Researcher: The target is a TraR/DksA family transcriptional regulator from Microbacteriaceae.

Target sequence: MIDSAPLHRARAEAEADIRELTAAMESLRTTRESSSDDDEHDPEGPTLSSEWSRIRGLLTAAENRLADAEAAWARVADGTYGTCLRCGSAIPPGRLEVRPTAAYCVACASLR

Starting minibinder: QPPSSSSSRLQRIEYMQQLIIDTIRDIIEDLRALAAAAAAAGLGDGLRDGGRDPTHDTTHTTIINKIIIKILNRIREKIIKLIKKFIELLKKL

Folding the sequences together gives this model.
Amino acid sequence: MIDSAPLHRARAEAEADIRELTAAMESLRTTRESSSDDDEHDPEGPTLSSEWSRIRGLLTAAENRLADAEAAWARVADGTYGTCLRCGSAIPPGRLEVRPTAAYCVACASLR
Amino acid sequence: QPPSSSSSRLQRIEYMQQLIIDTIRDIIEDLRALAAAAAAAGLGDGLRDGGRDPTHDTTHTTIINKIIIKILNRIREKIIKLIKKFIELLKKL
């Protein structure tokens, strides 16, 4: 029996993070536009650009987590959840316990 | 062929190793996300430059602080889960 509650949590958490990080990026964009209009030579400009890049990175990571959760759900639906996508071996239960969205066994996951 | 008693012990050891490795890997990923979120919230900048203008960061900083708390809670849950798994396995020894 497959416990799908962890996949529900992974999807819901990623969706919430995407919404919040998107709002943070919009808030930062609005704040920078106000500051830039009032101060043409703001020395903090590179710092604000760095914040944008860091928040964008967090958003990309959340989007990847959502994609992983949805792909794992698709494997539950087609009956292949828990089977390595590369070699067909069973994914160890300890791995799935920690990483419910894992798609590869240990050996295949290390082939980068 | 049926597994030997040595194979069963090896399987339990491999389960423990995999659980520990994956949990540590996940915690490291969460710590990296935590560092990125802290930098996005300007926490490092406050220590480095006391002259920065904090009035421009209020709304997105609040959102990022919520993300930081979520990351900390995920790390705590992973540690608790690992400890519970160790206790369960020790009871079988």

All structures and binding effects discussed here are computed predictions, not measurements.

If the binder variant Y15->R + E29->L were made, would it lose grip on the target?

Modeller: Yes, its predicted grip loosens greatly. In the starting design, our baseline, Y15 rests against target G94 and E29 forms a salt bridge with target R99. Leucine cannot keep that bridge, which may matter, but the variant has no reliable pose to inspect.

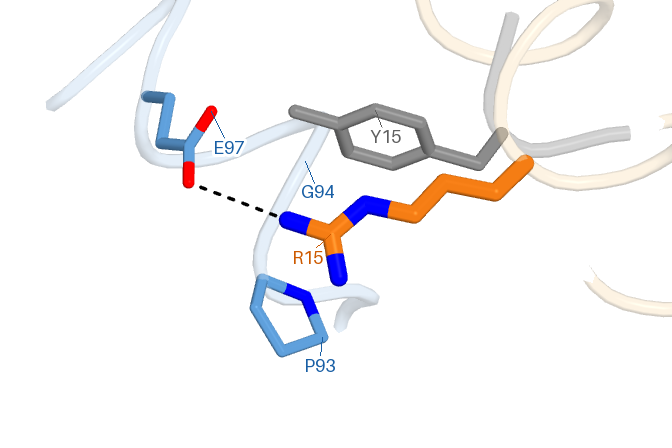
Y15->R, with the old side chain gray, the new one orange, and target P93, G94 and E97 blue. Each close-up shows one of several predicted models, with close polar atoms joined by dashes; only those that persist from model to model count as bonds in the text.

Researcher: Does the binder bind better with Y15->W + Q18->L?

Modeller: No, it is predicted to bind worse. Position 15 moves from target G94 to P92, while position 18 keeps target V106 but loses R95. New contacts elsewhere, including binder L19 against target R95, apparently fail to compensate.

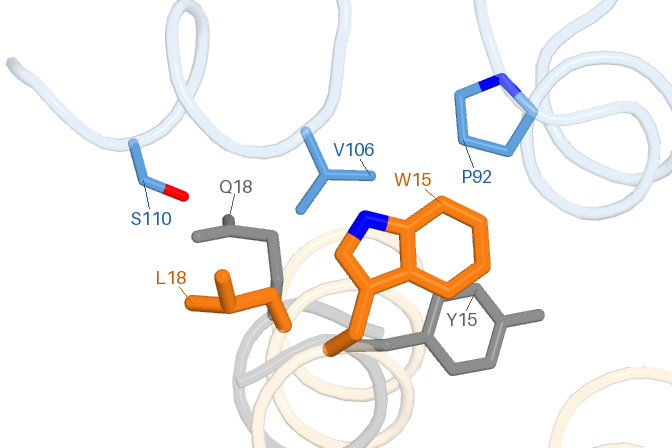
Y15->W + Q18->L near target P92, V106 and S110, with the old binder overlaid on the new pose.

Researcher: Which way does binding move with A37->T + I63->M?

Modeller: Downward: predicted binding deteriorates. Binder A37 only grazes target L58, whereas I63 sits against target E20, A23 and A24. Flexible methionine may fit that helical surface less well, though the variant cannot be placed with confidence.

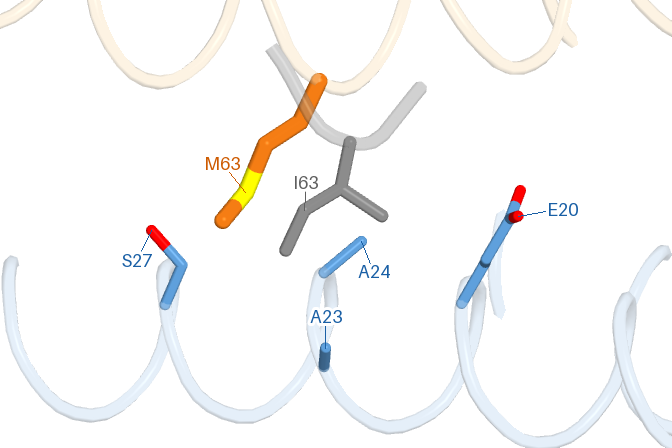
I63->M beside target E20, A23, A24 and S27.

Researcher: How's binding affected by L19->F + A40->R + K70->T + K85->D?

Modeller: Very negatively in the prediction, with no dependable pose. Baseline L19 and A40 touch target V98 and I55 respectively. Binder K70 pairs with target D17 and E20, and K85 with target E97, so removing those positive charges plausibly contributes.

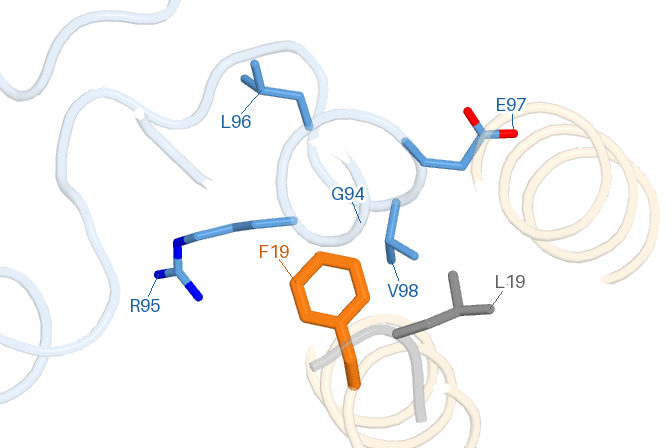
L19->F overlaid on the earlier pose, near target R95, E97 and V98.

Researcher: Is D22->P + G42->R + D57->K + K81->N stronger, weaker or unchanged?

Modeller: Weaker, as modelled. Binder position 22 loses its salt bridge to target R95, and N81 replaces a bridge to target E97 with a hydrogen bond. The binder's R42 and K57 find no steady partner. Proline may also distort the first helix.

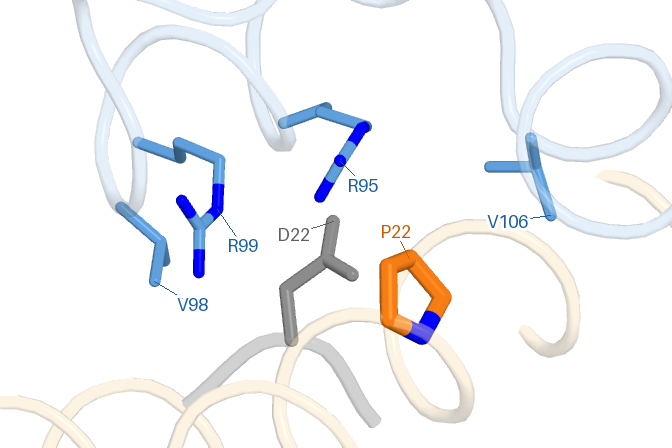
D22->P beside target R95, V98, R99 and V106.

Researcher: Does L19->Y + H60->R damage binding?

Modeller: It doesn't; predicted binding improves greatly, and this becomes the baseline. Y19 keeps leucine's contact with target V98 and also reaches E97. R60 stays against target L28 but gives up histidine's contacts with target A24 and S27. Tyrosine's broader ring may cover its patch better, although neither mutation is isolated.

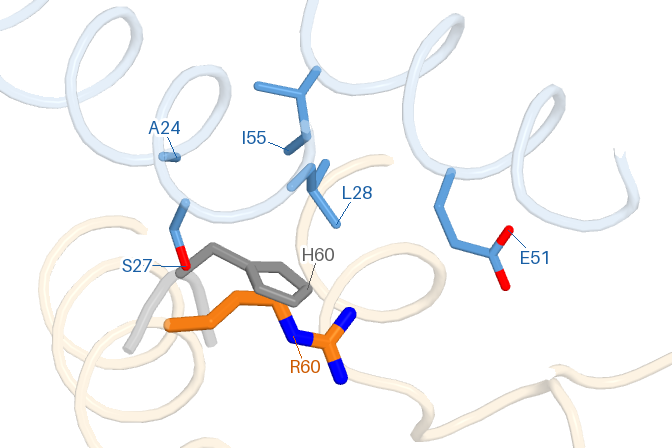
H60->R among target A24, S27, L28, E51 and I55.

Researcher: Would Y19->R + A39->W lose grip on the target?

Modeller: Yes, its grip is expected to loosen sharply, and no convincing pose emerges. Baseline Y19 lies against target E97 and V98, and A39 against target R54. Losing the ring at 19 or crowding position 39 could be responsible.

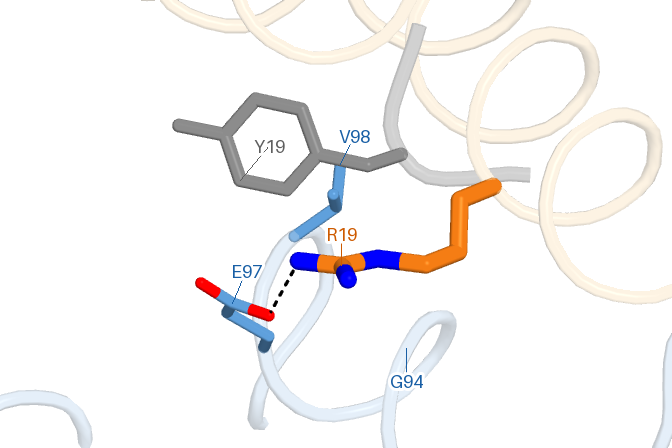
Y19->R near target G94, E97 and V98.

Researcher: Is binding better with Y15->W + Q18->D + R52->S + K70->N?

Modeller: No, it is predicted to be far worse, with an uncertain pose. Baseline Y15 hydrogen-bonds to target E97, Q18 touches target R95 and V106, and loop residue R52 hardly reaches the target. Asparagine cannot replace K70's salt bridges to target D17 and E20, one likely cost.

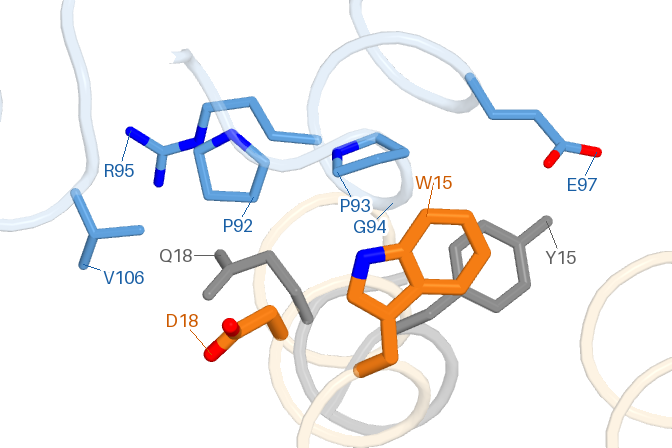
Y15->W + Q18->D overlaid on the earlier pose, near target P93, G94, R95, E97 and V106.

Researcher: In which direction does D22->L + L43->D + K70->R + K81->L take binding?

Modeller: Upward: predicted binding improves, and all four mutations enter the baseline. The pose shifts. L22 trades a salt bridge for packing against target R95, V106 and A109. Positions 43 and 81 previously lacked steady partners; now D43 forms a salt bridge with target R54, and L81 meets target E97 and V98. R70 preserves the bridges to target D17 and E20. Nonpolar packing and matched charges may both help.

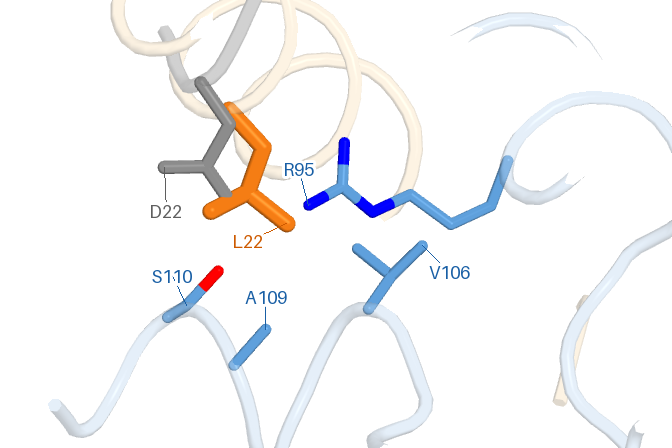
D22->L near target R95, V106, A109 and S110, with the old binder overlaid on the new pose.

Researcher: How does L22->Y + I67->L affect binding?

Modeller: Very negatively, by prediction. Y22 loses target R95 and hydrogen-bonds to the target backbone at S110, while binder Y15 and Y19 lose target V106. L67 keeps target L21 and adds D17 and L58. The bulkier residue at 22 may unsettle its neighbours despite those gains.

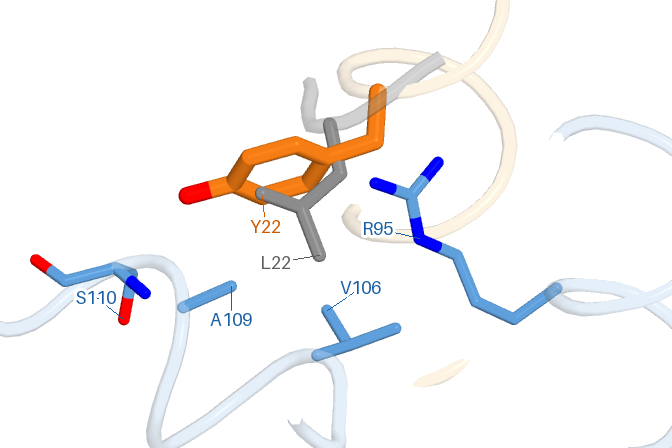
L22->Y beside target R95, V106, A109 and S110.

Researcher: Where does A37->R + G44->R + D57->S + K78->L belong: stronger, weaker or no change?

Modeller: It is a weaker predicted binder. Positions 37 and 78 still touch target L58 and V98 respectively, and R44 has no lasting contact. Loop position 57 swaps a hydrogen bond with target S27 for a backbone one with target E51. The pose also shifts, obscuring the cause.

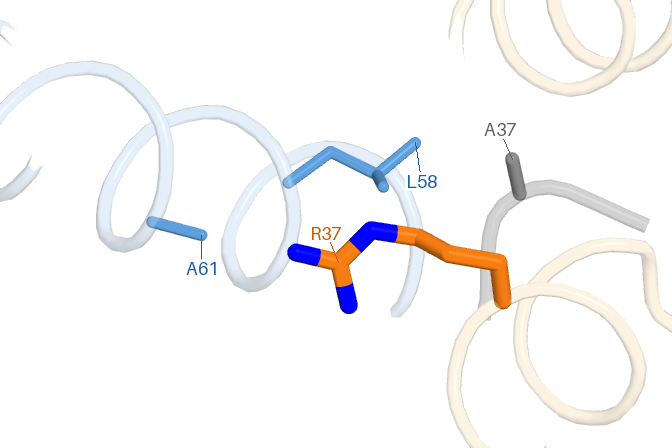
A37->R near target L58 and A61.

Researcher: Does Q18->K + T23->W + A39->E + L81->N harm binding?

Modeller: It doesn't; computed binding is about the same, so the baseline stays. Positions 18 and 23 keep target S110 and V98 respectively. E39 adds a salt bridge to target R54, while N81 keeps target V98 but loses E97. Gains and losses may cancel.

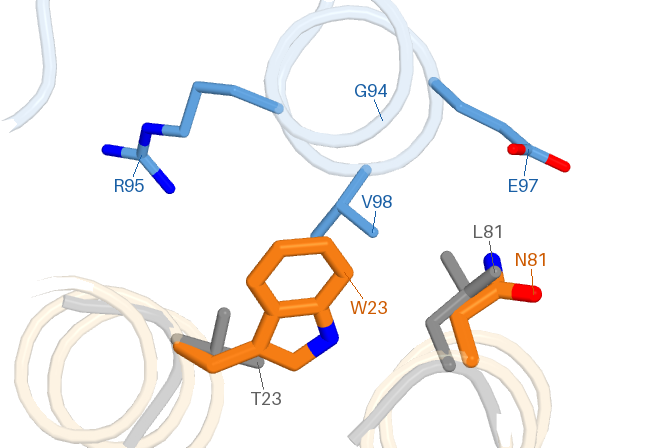
L81->N + T23->W near target G94, R95, E97 and V98.

Researcher: Would I64->L + K78->L loosen the binder's grip?

Modeller: Yes, its modelled grip loosens greatly. Position 64 goes from skimming target L21 and L58 to resting on I55, and L78 retains target V98. Binder Q18, D26 and R60 lose contacts, but the mutated residues' own contacts do not explain the drop.

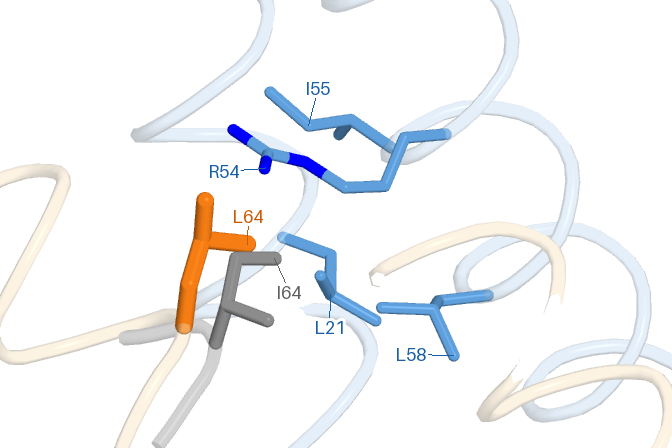
I64->L among target L21, R54, I55 and L58.

Researcher: Does L22->Y + T23->I + A40->N + I63->N bind better?

Modeller: No, far worse in the prediction. Positions 22 and 23 keep their partners, and N40 gains hydrogen bonds to target E51 and R54. N63 retains target E20 but loses A23 and A24, suggesting that a polar amide suits those alanines poorly, though any of the mutations could contribute.

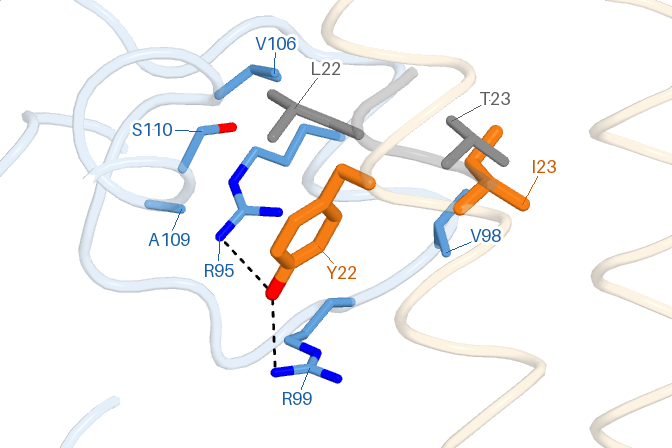
L22->Y + T23->I near target R95, V98, V106 and A109.

Researcher: What is the direction of any change with T59->Y + K78->L?

Modeller: Steeply downward for predicted binding. Position 59, previously without a steady partner, reaches target A23, and L78 still touches target V98 in a shifted pose. Every variant containing K78->L fares worse, which casts suspicion on it, although it never appears alone.

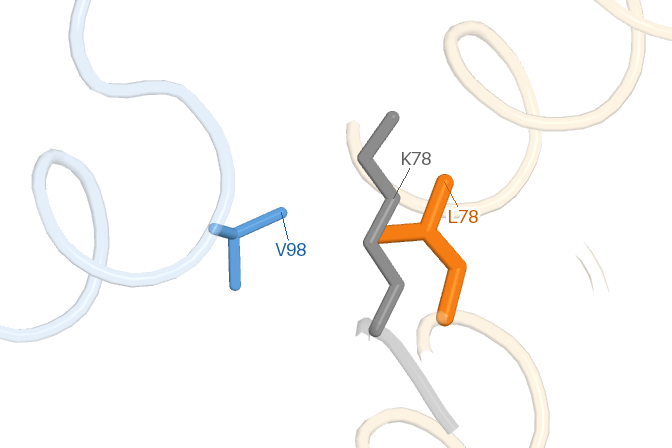
K78->L beside target V98.

Researcher: How's binding affected by R25->Y + D43->K + I67->Y + R74->Y?

Modeller: Negatively, by a large predicted margin. K43 loses aspartate's salt bridge to target R54 and may repel that arginine. Y67 exchanges packing on target L21 for a hydrogen bond to target E20. The pose shifts, and neither Y25 nor Y74 steadily engages the target.

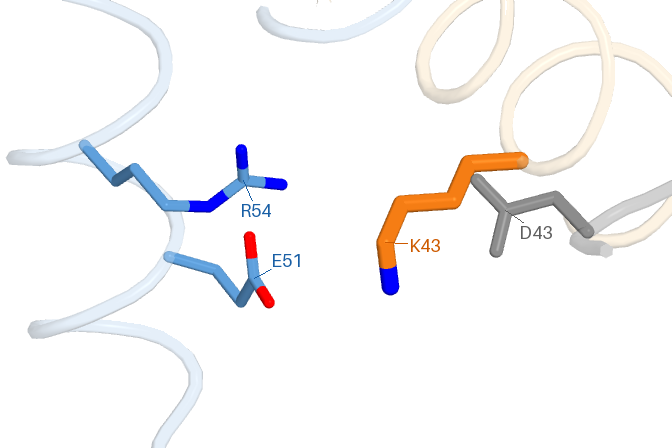
D43->K near target E51 and R54, with the old binder overlaid on the new pose.

Researcher: Would you class Y15->F + K85->V as stronger, weaker or unchanged?

Modeller: Stronger, as predicted, and it becomes the baseline. F15 touches target V106 just as tyrosine does, and position 85 has no steady contact before or after. The benefit may be indirect: binder I67, R70 and E77 gain contacts with target D17, E13 and V98 respectively.

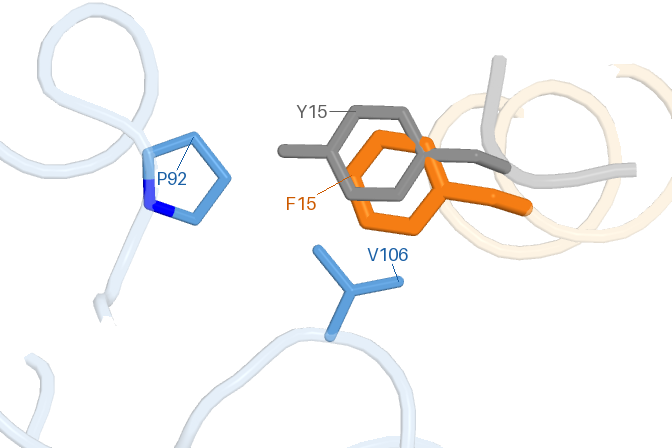
Y15->F near target P92 and V106.

Researcher: Does F15->Y + A36->I damage binding?

Modeller: It doesn't; predicted binding holds about level, and the baseline stays. Position 15 keeps target V106, while I36 rests against target R54 and L58, where alanine only brushes L58. Either ring seems acceptable at 15, unless the mutations offset each other.

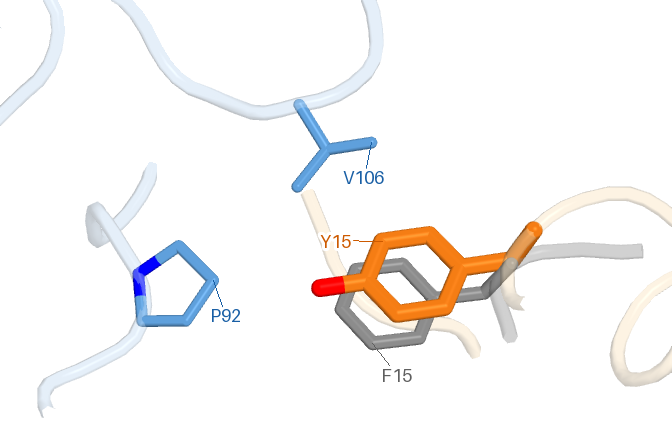
F15->Y near target P92 and V106.

Researcher: Which design is best overall?

Modeller: The one carrying Y15->F + L19->Y + D22->L + L43->D + H60->R + K70->R + K81->L + K85->V. It is predicted to bind far better than the start, with a confidently modelled interface.

Its sequence: QPPSSSSSRLQRIEFMQQYIILTIRDIIEDLRALAAAAAAAGDGDGLRDGGRDPTHDTTRTTIINKIIIRILNRIREKIILLIKVFIELLKKL

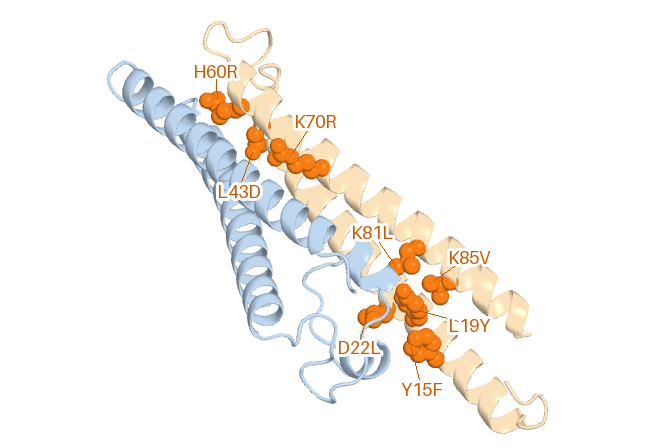
The final complex, with the target pale blue, the binder pale orange, and side chains that differ from the start as orange spheres.

Researcher: What does this target want from a binder?

Modeller: The predictions favor nonpolar packing bordered by complementary charges, though every variant combines mutations, so individual preferences are inferences. On the binder's first helix, that means phenylalanine or tyrosine at 15, tyrosine at 19 and leucine at 22, gathered around target V106. Acidic side chains meet the target's arginines: D26 pairs with target R95 and R99, E29 with R99, and D43 with R54.

On the second helix, they favor isoleucines at 63 and 67 against target A24 and L21, and leucine at 81 against target G94 and V98. Binder R60 pairs with target E51, while K66 and R70 supply positive charge to the target's D17 and E20 patch. Binder K78 hydrogen-bonds to the backbone of target V98, which a leucine side chain cannot do.

The predictions argue against tryptophan at 15, proline or tyrosine at 22, lysine at 43, replacing I63 or I67, removing the charge at 70, and leucine at 78. New contacts often come with weaker predicted binding, so judge each alongside what the rest of the interface loses.